# Changing a nanobody's interface with BetI

The target is the HTH-type transcriptional regulator BetI from Roseibium.

Target sequence: MPKIGMEAERRRSLISATVDAIHECGYCDITMAQIARRAGVSGGLVHHYFGSKDQLLAATMRHLLKDLGDGIRERLSAAETPRERISAIIKGNFGGGQFQPAVIAAWLAFYVQSRTTQSNARLLQIYSARLTSNLTYNLRHFLKQNDASRVAEGIASMIDGVWIRQALRGKKVNRDDAVAMVEDYVDAQISHLTSTPPSALEQDKRSK

Starting nanobody, with each chain numbered sequentially: EVQLVESGGGLVQAGGSLRLSCVASGIGAGLKLMAWYRQPPGNERDWVATIFRRTGNYADSVKGRFTVSRDNAKNTLYLQMNSLEPEDTATYYCWDIRRYIWGQGTLVTVSS

Structure prediction before any mutation:
């Protein structure tokens, strides 16, 4: 029997079981034994792969972050302009399974744990820094560096705020409205702050 | 395939008026985030005005004299230029910021 294939499948099963358990029971109430039962493995095996509940949450969040990043990367492959790349990032954050109840619960547990667990805090910091860097890079085609950085932080903040409000209001999620709200913010900020964009000067030299 | 074509430039005396047009072709949706820039002879390209939805924003040098507007049914951006001064002499460009596309420019010359 190929041991490598069974290990990868068991890790995925444990991650899926963790997401479901957080959703049904809340992070504070789940145990490694409950997760093992949901995944159809022994509690000893769960401890072997992950060590602790906090380490299993961290592994679960790495998986969700990878899925989120894959969705953004796929949309970025179709983007041809800096503005389209910004749209790809926005749409990716509201796409895929980001509004599944179990995924919502896992993200909320992760946010709470990141306040007390350094490894979880580091994961969130890396994701946030990459998001802001990618947004700033594309905004620099329209805005000076200081404005681009501030608008990028605003976009990231609005994505998080719109996502949380959609996730928790108890109404049907409207992904198109979520995306449109952030897109309008971007365009309003570009319109208000455009003065002499450095990328416009570079583009003009090539276009002429 | 998307193109912007400016028109309406020409020679005008100081104090006069001109209306520039920028017609977009090859687009399916209307205009959204648009700007006017100008390049005076021998100088860098300067921002003139930006329009998003119903709101125009203007450079201080043109505020009160220039008005940006659009007609989405015609896919056309306008720049109404009043009280023109010799310092307004430049090639004027429209820019579709969302599509990242510049027009070819139209020359405005304001004589004293």
């Amino acid at each position: 029997m190929p041991k490598i294939g069974m290990e990868a499948e068991r890790r995925r099963s444990l991650i899926s079981a963790t997401v479901d358990a957080i959703h049904e029971c809340g992070y504070c109430d789940i145990t490694m034994a409950q997760i093992a039962r949901r995944a159809g493995v022994s509690g000893g095996l769960v401890h072997h792969y992950f060590g602790s509940k906090d380490q299993l949450l961290a592994a679960t969040m790495r998986h969700l972050l990878k899925d989120l990043g894959d969705g953004i990367r796929e949309r970025l492959s179709a983007a041809e302009t800096p503005r389209e790349r910004i749209s790809a990032i926005i749409k990716g954050n509201f796409g895929g399974g980001q509004f599944q109840p179990a995924v919502i619960a896992a993200w909320l547990a992760f946010y709470v744990q990141s306040r007390t667990t350094q490894s979880n805090a580091r994961l969130l910091q890396i994701y946030s820094a990459r998001l802001t860097s990618n947004l700033t890079y594309n905004l620099r085609h329209f805005l000076k560096q200081n404005d681009a950085s501030r608008v990028a932080e605003g976009i990231a903040s609005m994505i998080d705020g719109v996502w949380i409000r959609q996730a928790l209001r108890g109404k049907k999620v409207n992904r198109d409205d979520a995306v449109a709200m952030v897109e309008d913010y971007v365009d309003a900020q570009i319109s208000h702050l455009t003065s002499t964009p450095p990328s416009a000067l570079e583009q003009d030299k090539r276009s002429k | 395939e998307v193109q912007l074509v400016e028109s309406g430039g020409g020679l005008v005396q100081a104090g006069g008026s001109l209306r520039l047009s920028c017609v977009a072709s090859g687009i399916g949706a209307g205009l959204k985030l648009m700007a006017w820039y100008r390049q005076p002879p021998g100088n860098e390209r300067d921002w003139v005005a930006t329009i998003f939805r119903r709101t125009g924003n203007y450079a201080d040098s043109v505020k009160g004299r220039f008005t940006v507007s659009r007609d989405n049914a015609k896919n056309t951006l306008y720049l109404q230029m009043n009280s023109l001064e010799p310092e307004d002499t430049a090639t004027y460009y429209c820019w579709d910021i969302r599509r990242y596309i510049w027009g070819q420019g139209t020359l405005v010359t304001v004589s004293s």

All structures and binding outcomes here are computed predictions, not measurements.

## I51V/N57D

Checked in silico, I51V/N57D looks like a large downgrade from the starting design. In the binder's CDR2, N57 hydrogen-bonds to target S191, which I51 only grazes. The variant cannot be placed reliably on the target. Adding negative charge near an acidic helix may hurt, but neither change is tested alone.

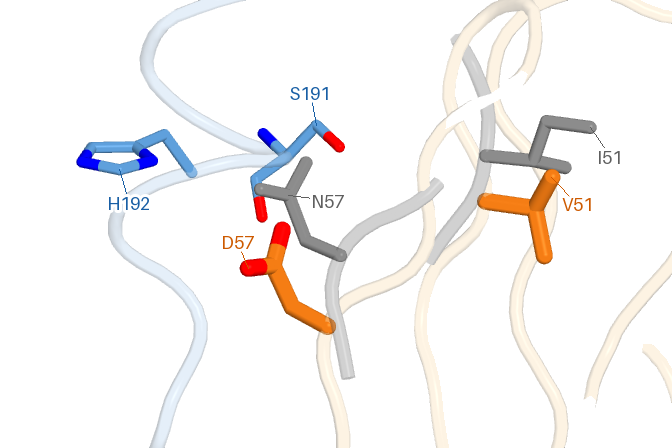
N57D and I51V near target S191 and H192, with old side chains gray, new ones orange and target residues blue. Throughout, dashed lines are the polar contacts of just the one model drawn; a bond that most other predictions lack is treated as absent in the text.

## L33H

L33H on the binder sends predicted binding far down. L33, in CDR1, rests against target D187, I190 and S191, and with histidine no dependable complex emerges. A flat, polar ring probably fits this patch of helix less well than leucine does.

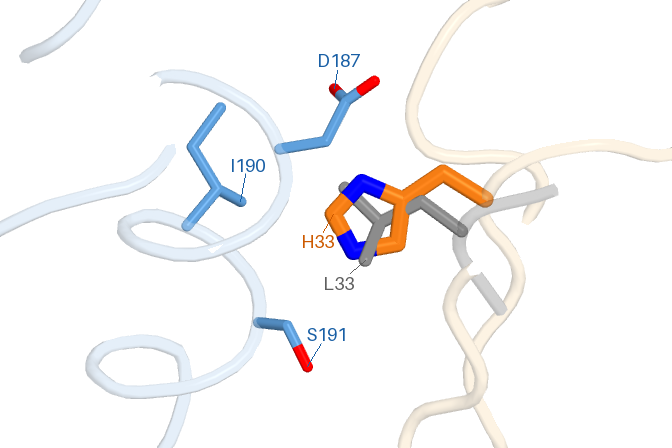
L33H beside target D187, I190 and S191.

## L33S/R99E

Variant L33S/R99E has much lower predicted affinity than the start, which remains the working design. Serine removes most of the side chain that meets the target helix, while glutamate reverses a CDR3 charge that only brushes target T81. The binding mode becomes uncertain, plausibly through loss of the leucine, although R99E may contribute.

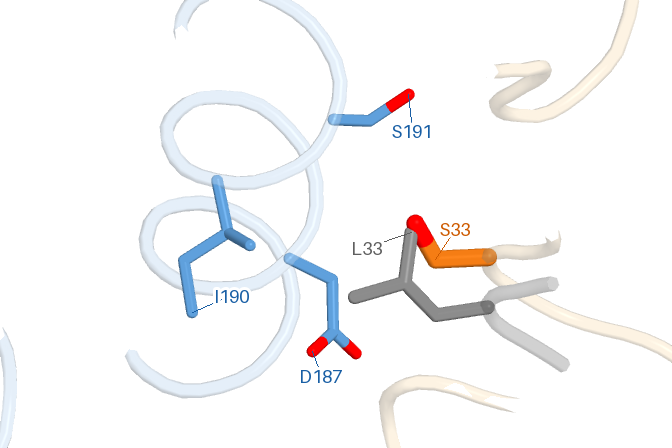
L33S with target D187, I190 and S191.

## F52Y

Checked in silico, F52Y looks like an upgrade. The CDR2 phenylalanine lies against target D184, D187 and A188. Tyrosine keeps those contacts and adds a hydrogen bond to D184, the likely source of the gain: a ring already beside a carboxylate is well placed to offer it a hydroxyl. F52Y enters the working design.

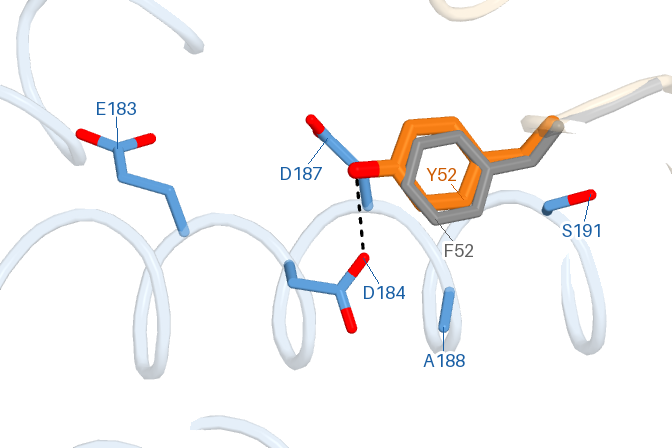
F52Y among target E183, D184, D187, A188 and S191.

## L33H with Y52 in place

L33H on the updated binder takes predicted binding far below the working design. Leucine's contacts with target D187, I190 and S191 again give way to an unresolved complex. The added hydrogen bond nearby apparently cannot compensate.

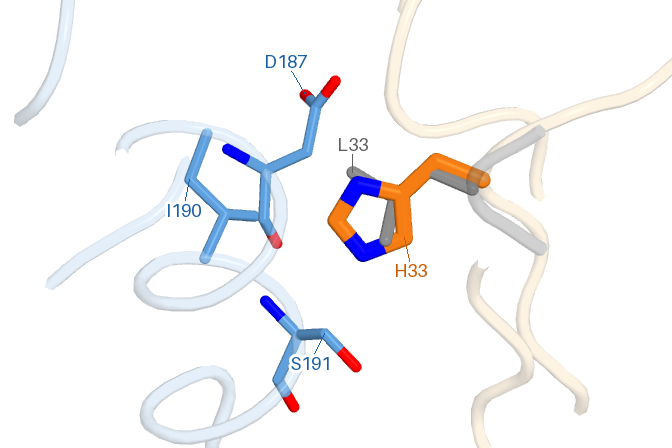
L33H next to target D187, I190 and S191.

## L33R/Y100Q

Variant L33R/Y100Q has much lower computed affinity, and no trustworthy placement. Arginine might seem a good partner for target D187, but it replaces a leucine that also touches the hydrophobic target I190. In CDR3, glutamine removes a ring that meets target T81, P82, H141 and F142. Either loss could matter.

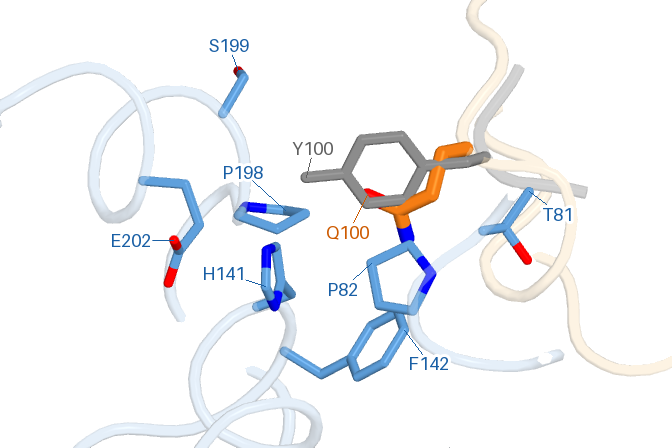
Y100Q, overlaid on the earlier design's pose, near target T81, P82, H141 and F142.

## T50S/R98Y

In silico, T50S/R98Y looks like an upgrade. Binder position 50 touches target S191 before and after. R98, in CDR3, forms salt bridges with target E183 and D187 but sits close to the positively charged target R83. Tyrosine gives up the bridges, hydrogen-bonds to E183, and keeps both the R83 contact and a backbone hydrogen bond to target T81. Binder N57 also gains contact with target H192.

Relief of charge repulsion may outweigh the lost salt bridges, though the two changes cannot be credited separately. Both are carried forward.

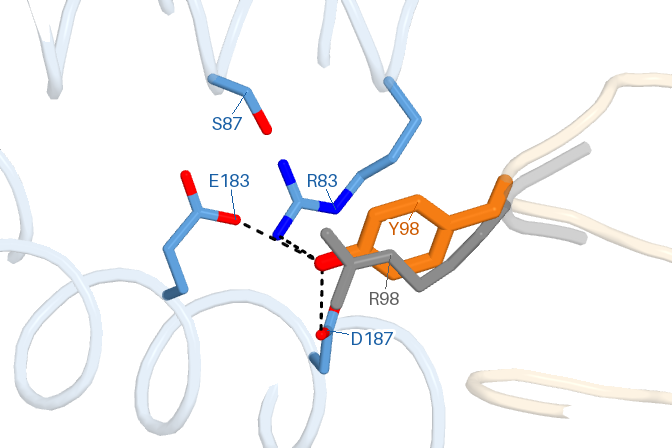
R98Y among target R83, S87, E183 and D187.

## Y52Q/I97L

With Y52Q/I97L on the binder, predicted binding is down against the working design. Glutamine still reaches target D187 and A188 but loses D184, including the hydrogen bond. In CDR3, leucine keeps isoleucine's contact with target F142 but loses I190. Both changes thin the interface, so both may contribute.

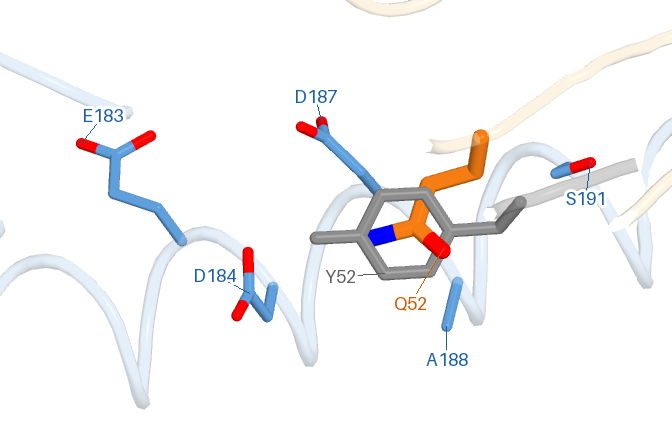
Y52Q beside target D184, D187 and A188.

## L33N/I51F

Variant L33N/I51F has much lower modelled affinity. Asparagine puts a polar amide where leucine meets the target helix, and phenylalanine adds bulk at a position that hardly reaches target S191. No reliable complex is available to explain the drop, but it fits a preference for leucine at binder position 33.

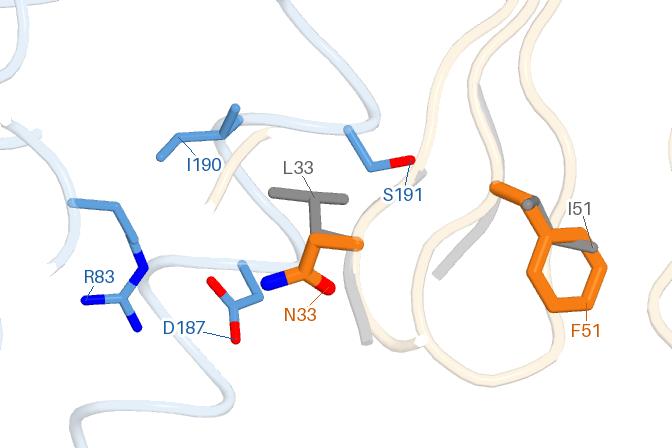
L33N and I51F, overlaid on the earlier design's pose, with target R83, D187, I190 and S191.

## Y52N

Checked in silico, Y52N looks like a downgrade. Tyrosine spans target D184, D187 and A188, whereas asparagine only skims A188 and S191 and makes no hydrogen bond to D184. A polar group seems to need the ring's reach to be useful here.

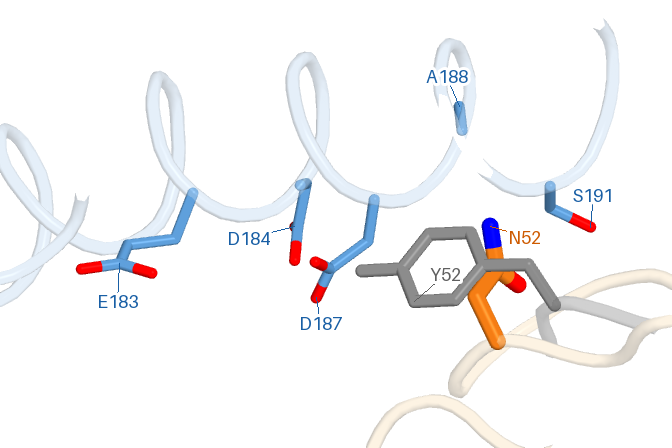
Y52N with target E183, D184, D187, A188 and S191.

## L33I/T55L

L33I/T55L on the binder brings predicted binding down. Isoleucine retains the contacts with target D187, I190 and S191, and CDR2 position 55 stays at the fringe. Binder N57, however, trades its hydrogen bonds to target S191 and H192 for one to the H192 backbone. That shift, or isoleucine's different branching, may account for the loss.

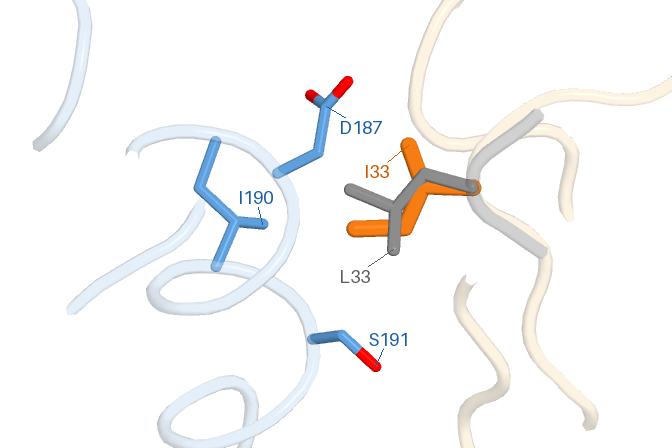
L33I against target D187, I190 and S191.

## W95Y/I97W

Variant W95Y/I97W has much lower predicted affinity. In the working design's CDR3, W95 touches target P198 and I97 meets target F142 and I190. The variant finds no convincing binding mode. Tryptophan may be too bulky at 97, or the smaller ring at 95 may unsettle the loop.

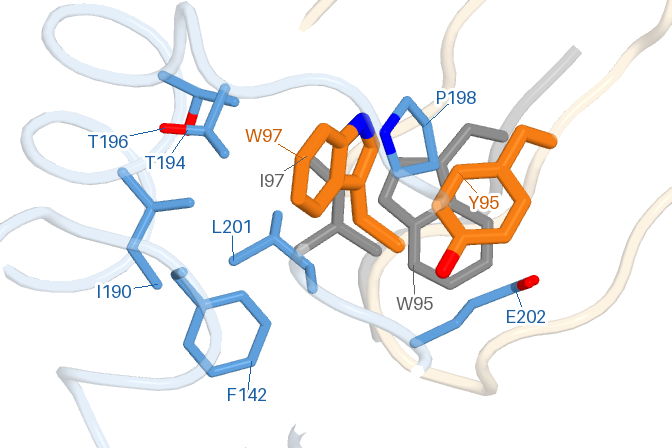
I97W and W95Y near target F142, I190, T194 and P198.

## I97F

Checked in silico, I97F looks like a large upgrade. Phenylalanine preserves isoleucine's contacts with target F142 and I190 and extends to T194. Its ring probably covers this largely hydrophobic patch more fully. I97F joins T50S, F52Y and R98Y in the working design.

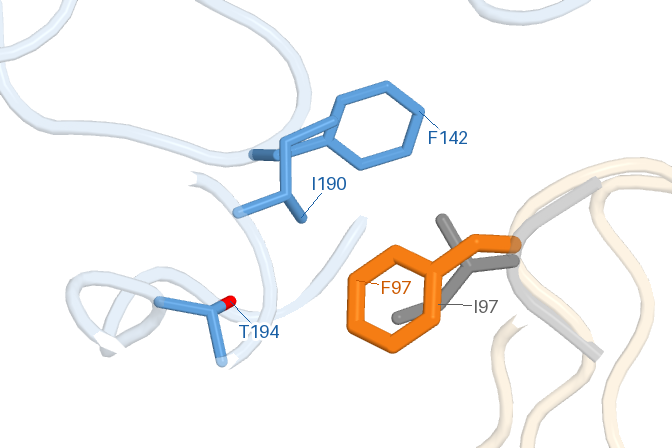
I97F with target F142, I190 and T194.

## F97G

F97G on the binder sends predicted binding far down. Glycine loses target I190 and T194, leaving only faint contact with R83 and F142. Binder W95 now touches F142, while binder L33 loses target D187. The rearrangement apparently cannot replace the missing ring, and glycine may also loosen the loop.

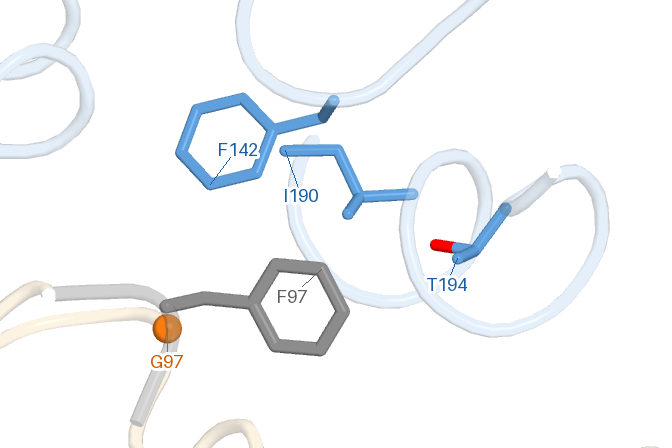
F97G beside target F142, I190 and T194.

## F97Q

Variant F97Q has much lower computed affinity than the working design. Glutamine touches target F142 and hydrogen-bonds to T194, but no longer meets I190. Neighbouring binder Y98 also loses its hydrogen bonds to target R83 and D187. A new polar bond seems poor compensation for hydrophobic coverage and a well-seated neighbour.

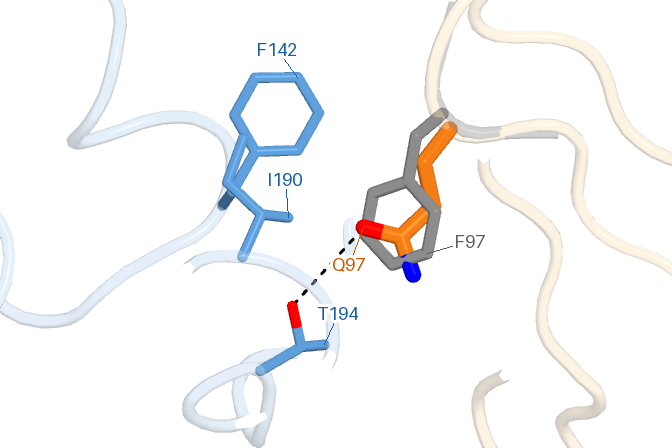
F97Q near target F142, I190 and T194.

## N57S/F97I

In silico, N57S/F97I looks like a large downgrade. The shorter serine loses asparagine's hydrogen bonds to target S191 and H192, and isoleucine keeps target F142 and I190 but gives up T194. The earlier I97F result suggests that the reversal explains much of the drop, leaving serine's share unclear.

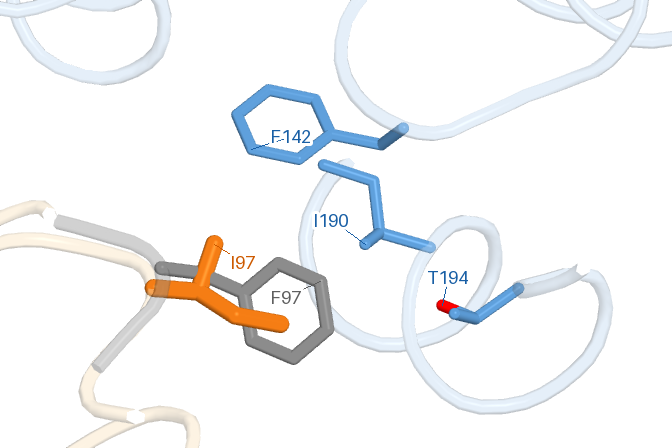
F97I against target F142, I190 and T194.

## Y98W/Y100S

With Y98W/Y100S on the binder, predicted binding is about flat. Tryptophan lies against target R83, S87, E183 and D187, keeping the hydrogen bonds to T81 and D187 but not those to R83 and E183. Serine retains only target T81, losing P82, H141, F142, P198 and a hydrogen bond to the S199 backbone.

The contacts do not explain why so much can be shed, although one change might offset the other. Neither is carried forward.

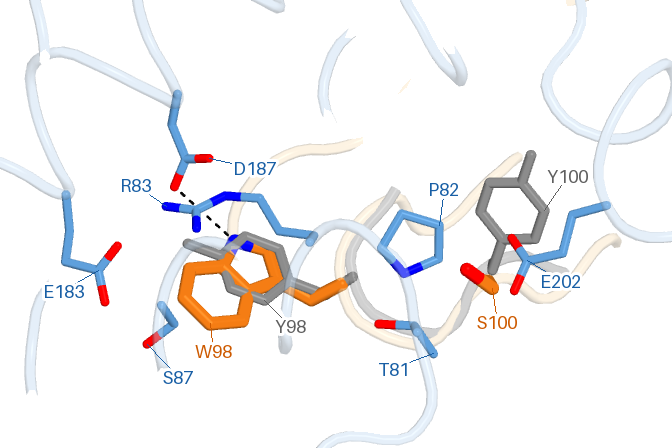
Y98W and Y100S among target T81, P82, R83, S87, E183 and D187.

## The resulting design

The best design overall carries T50S/F52Y/I97F/R98Y and is predicted to bind far better than the start, with a confidently modelled interface.

Final sequence: EVQLVESGGGLVQAGGSLRLSCVASGIGAGLKLMAWYRQPPGNERDWVASIYRRTGNYADSVKGRFTVSRDNAKNTLYLQMNSLEPEDTATYYCWDFYRYIWGQGTLVTVSS

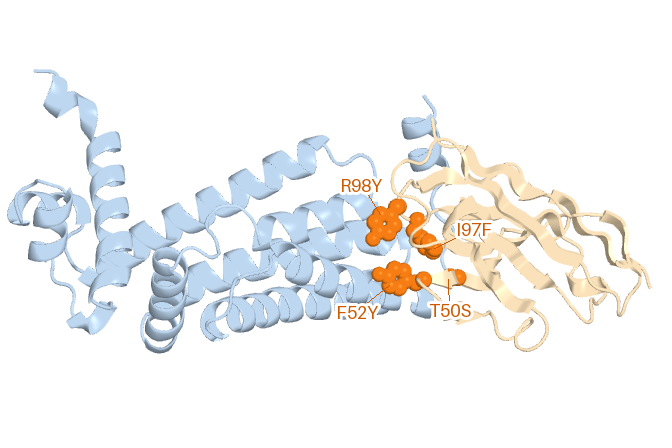
The whole complex, with the target pale blue, the binder pale orange and the side chains of T50S/F52Y/I97F/R98Y as orange spheres.

## What BetI wants from a binder

The predictions favor a binder that covers the target helix from E183 to H192, together with nearby F142 and R83. The clearest preference is for phenylalanine at binder position 97, against target F142, I190 and T194. Isoleucine, glycine and glutamine all fall well short. Leucine is favored at binder position 33, where every variant with a polar or charged replacement fares far worse, though only histidine is tested alone.

Polar parts of the target appear to suit aromatic residues that can hydrogen-bond. Tyrosine is favored at binder position 52, facing target D184. A neutral ring appears to suit position 98, between target R83, E183 and D187, although that evidence comes from paired changes. The best design also keeps binder R53's salt bridge to target D184 and binder N57's hydrogen bonds to target S191 and H192.

The predictions argue against polar side chains at binder positions 33 and 97 and against removing the ring at 52. Less certainly, they also discourage replacing N57 or enlarging position 97 to tryptophan.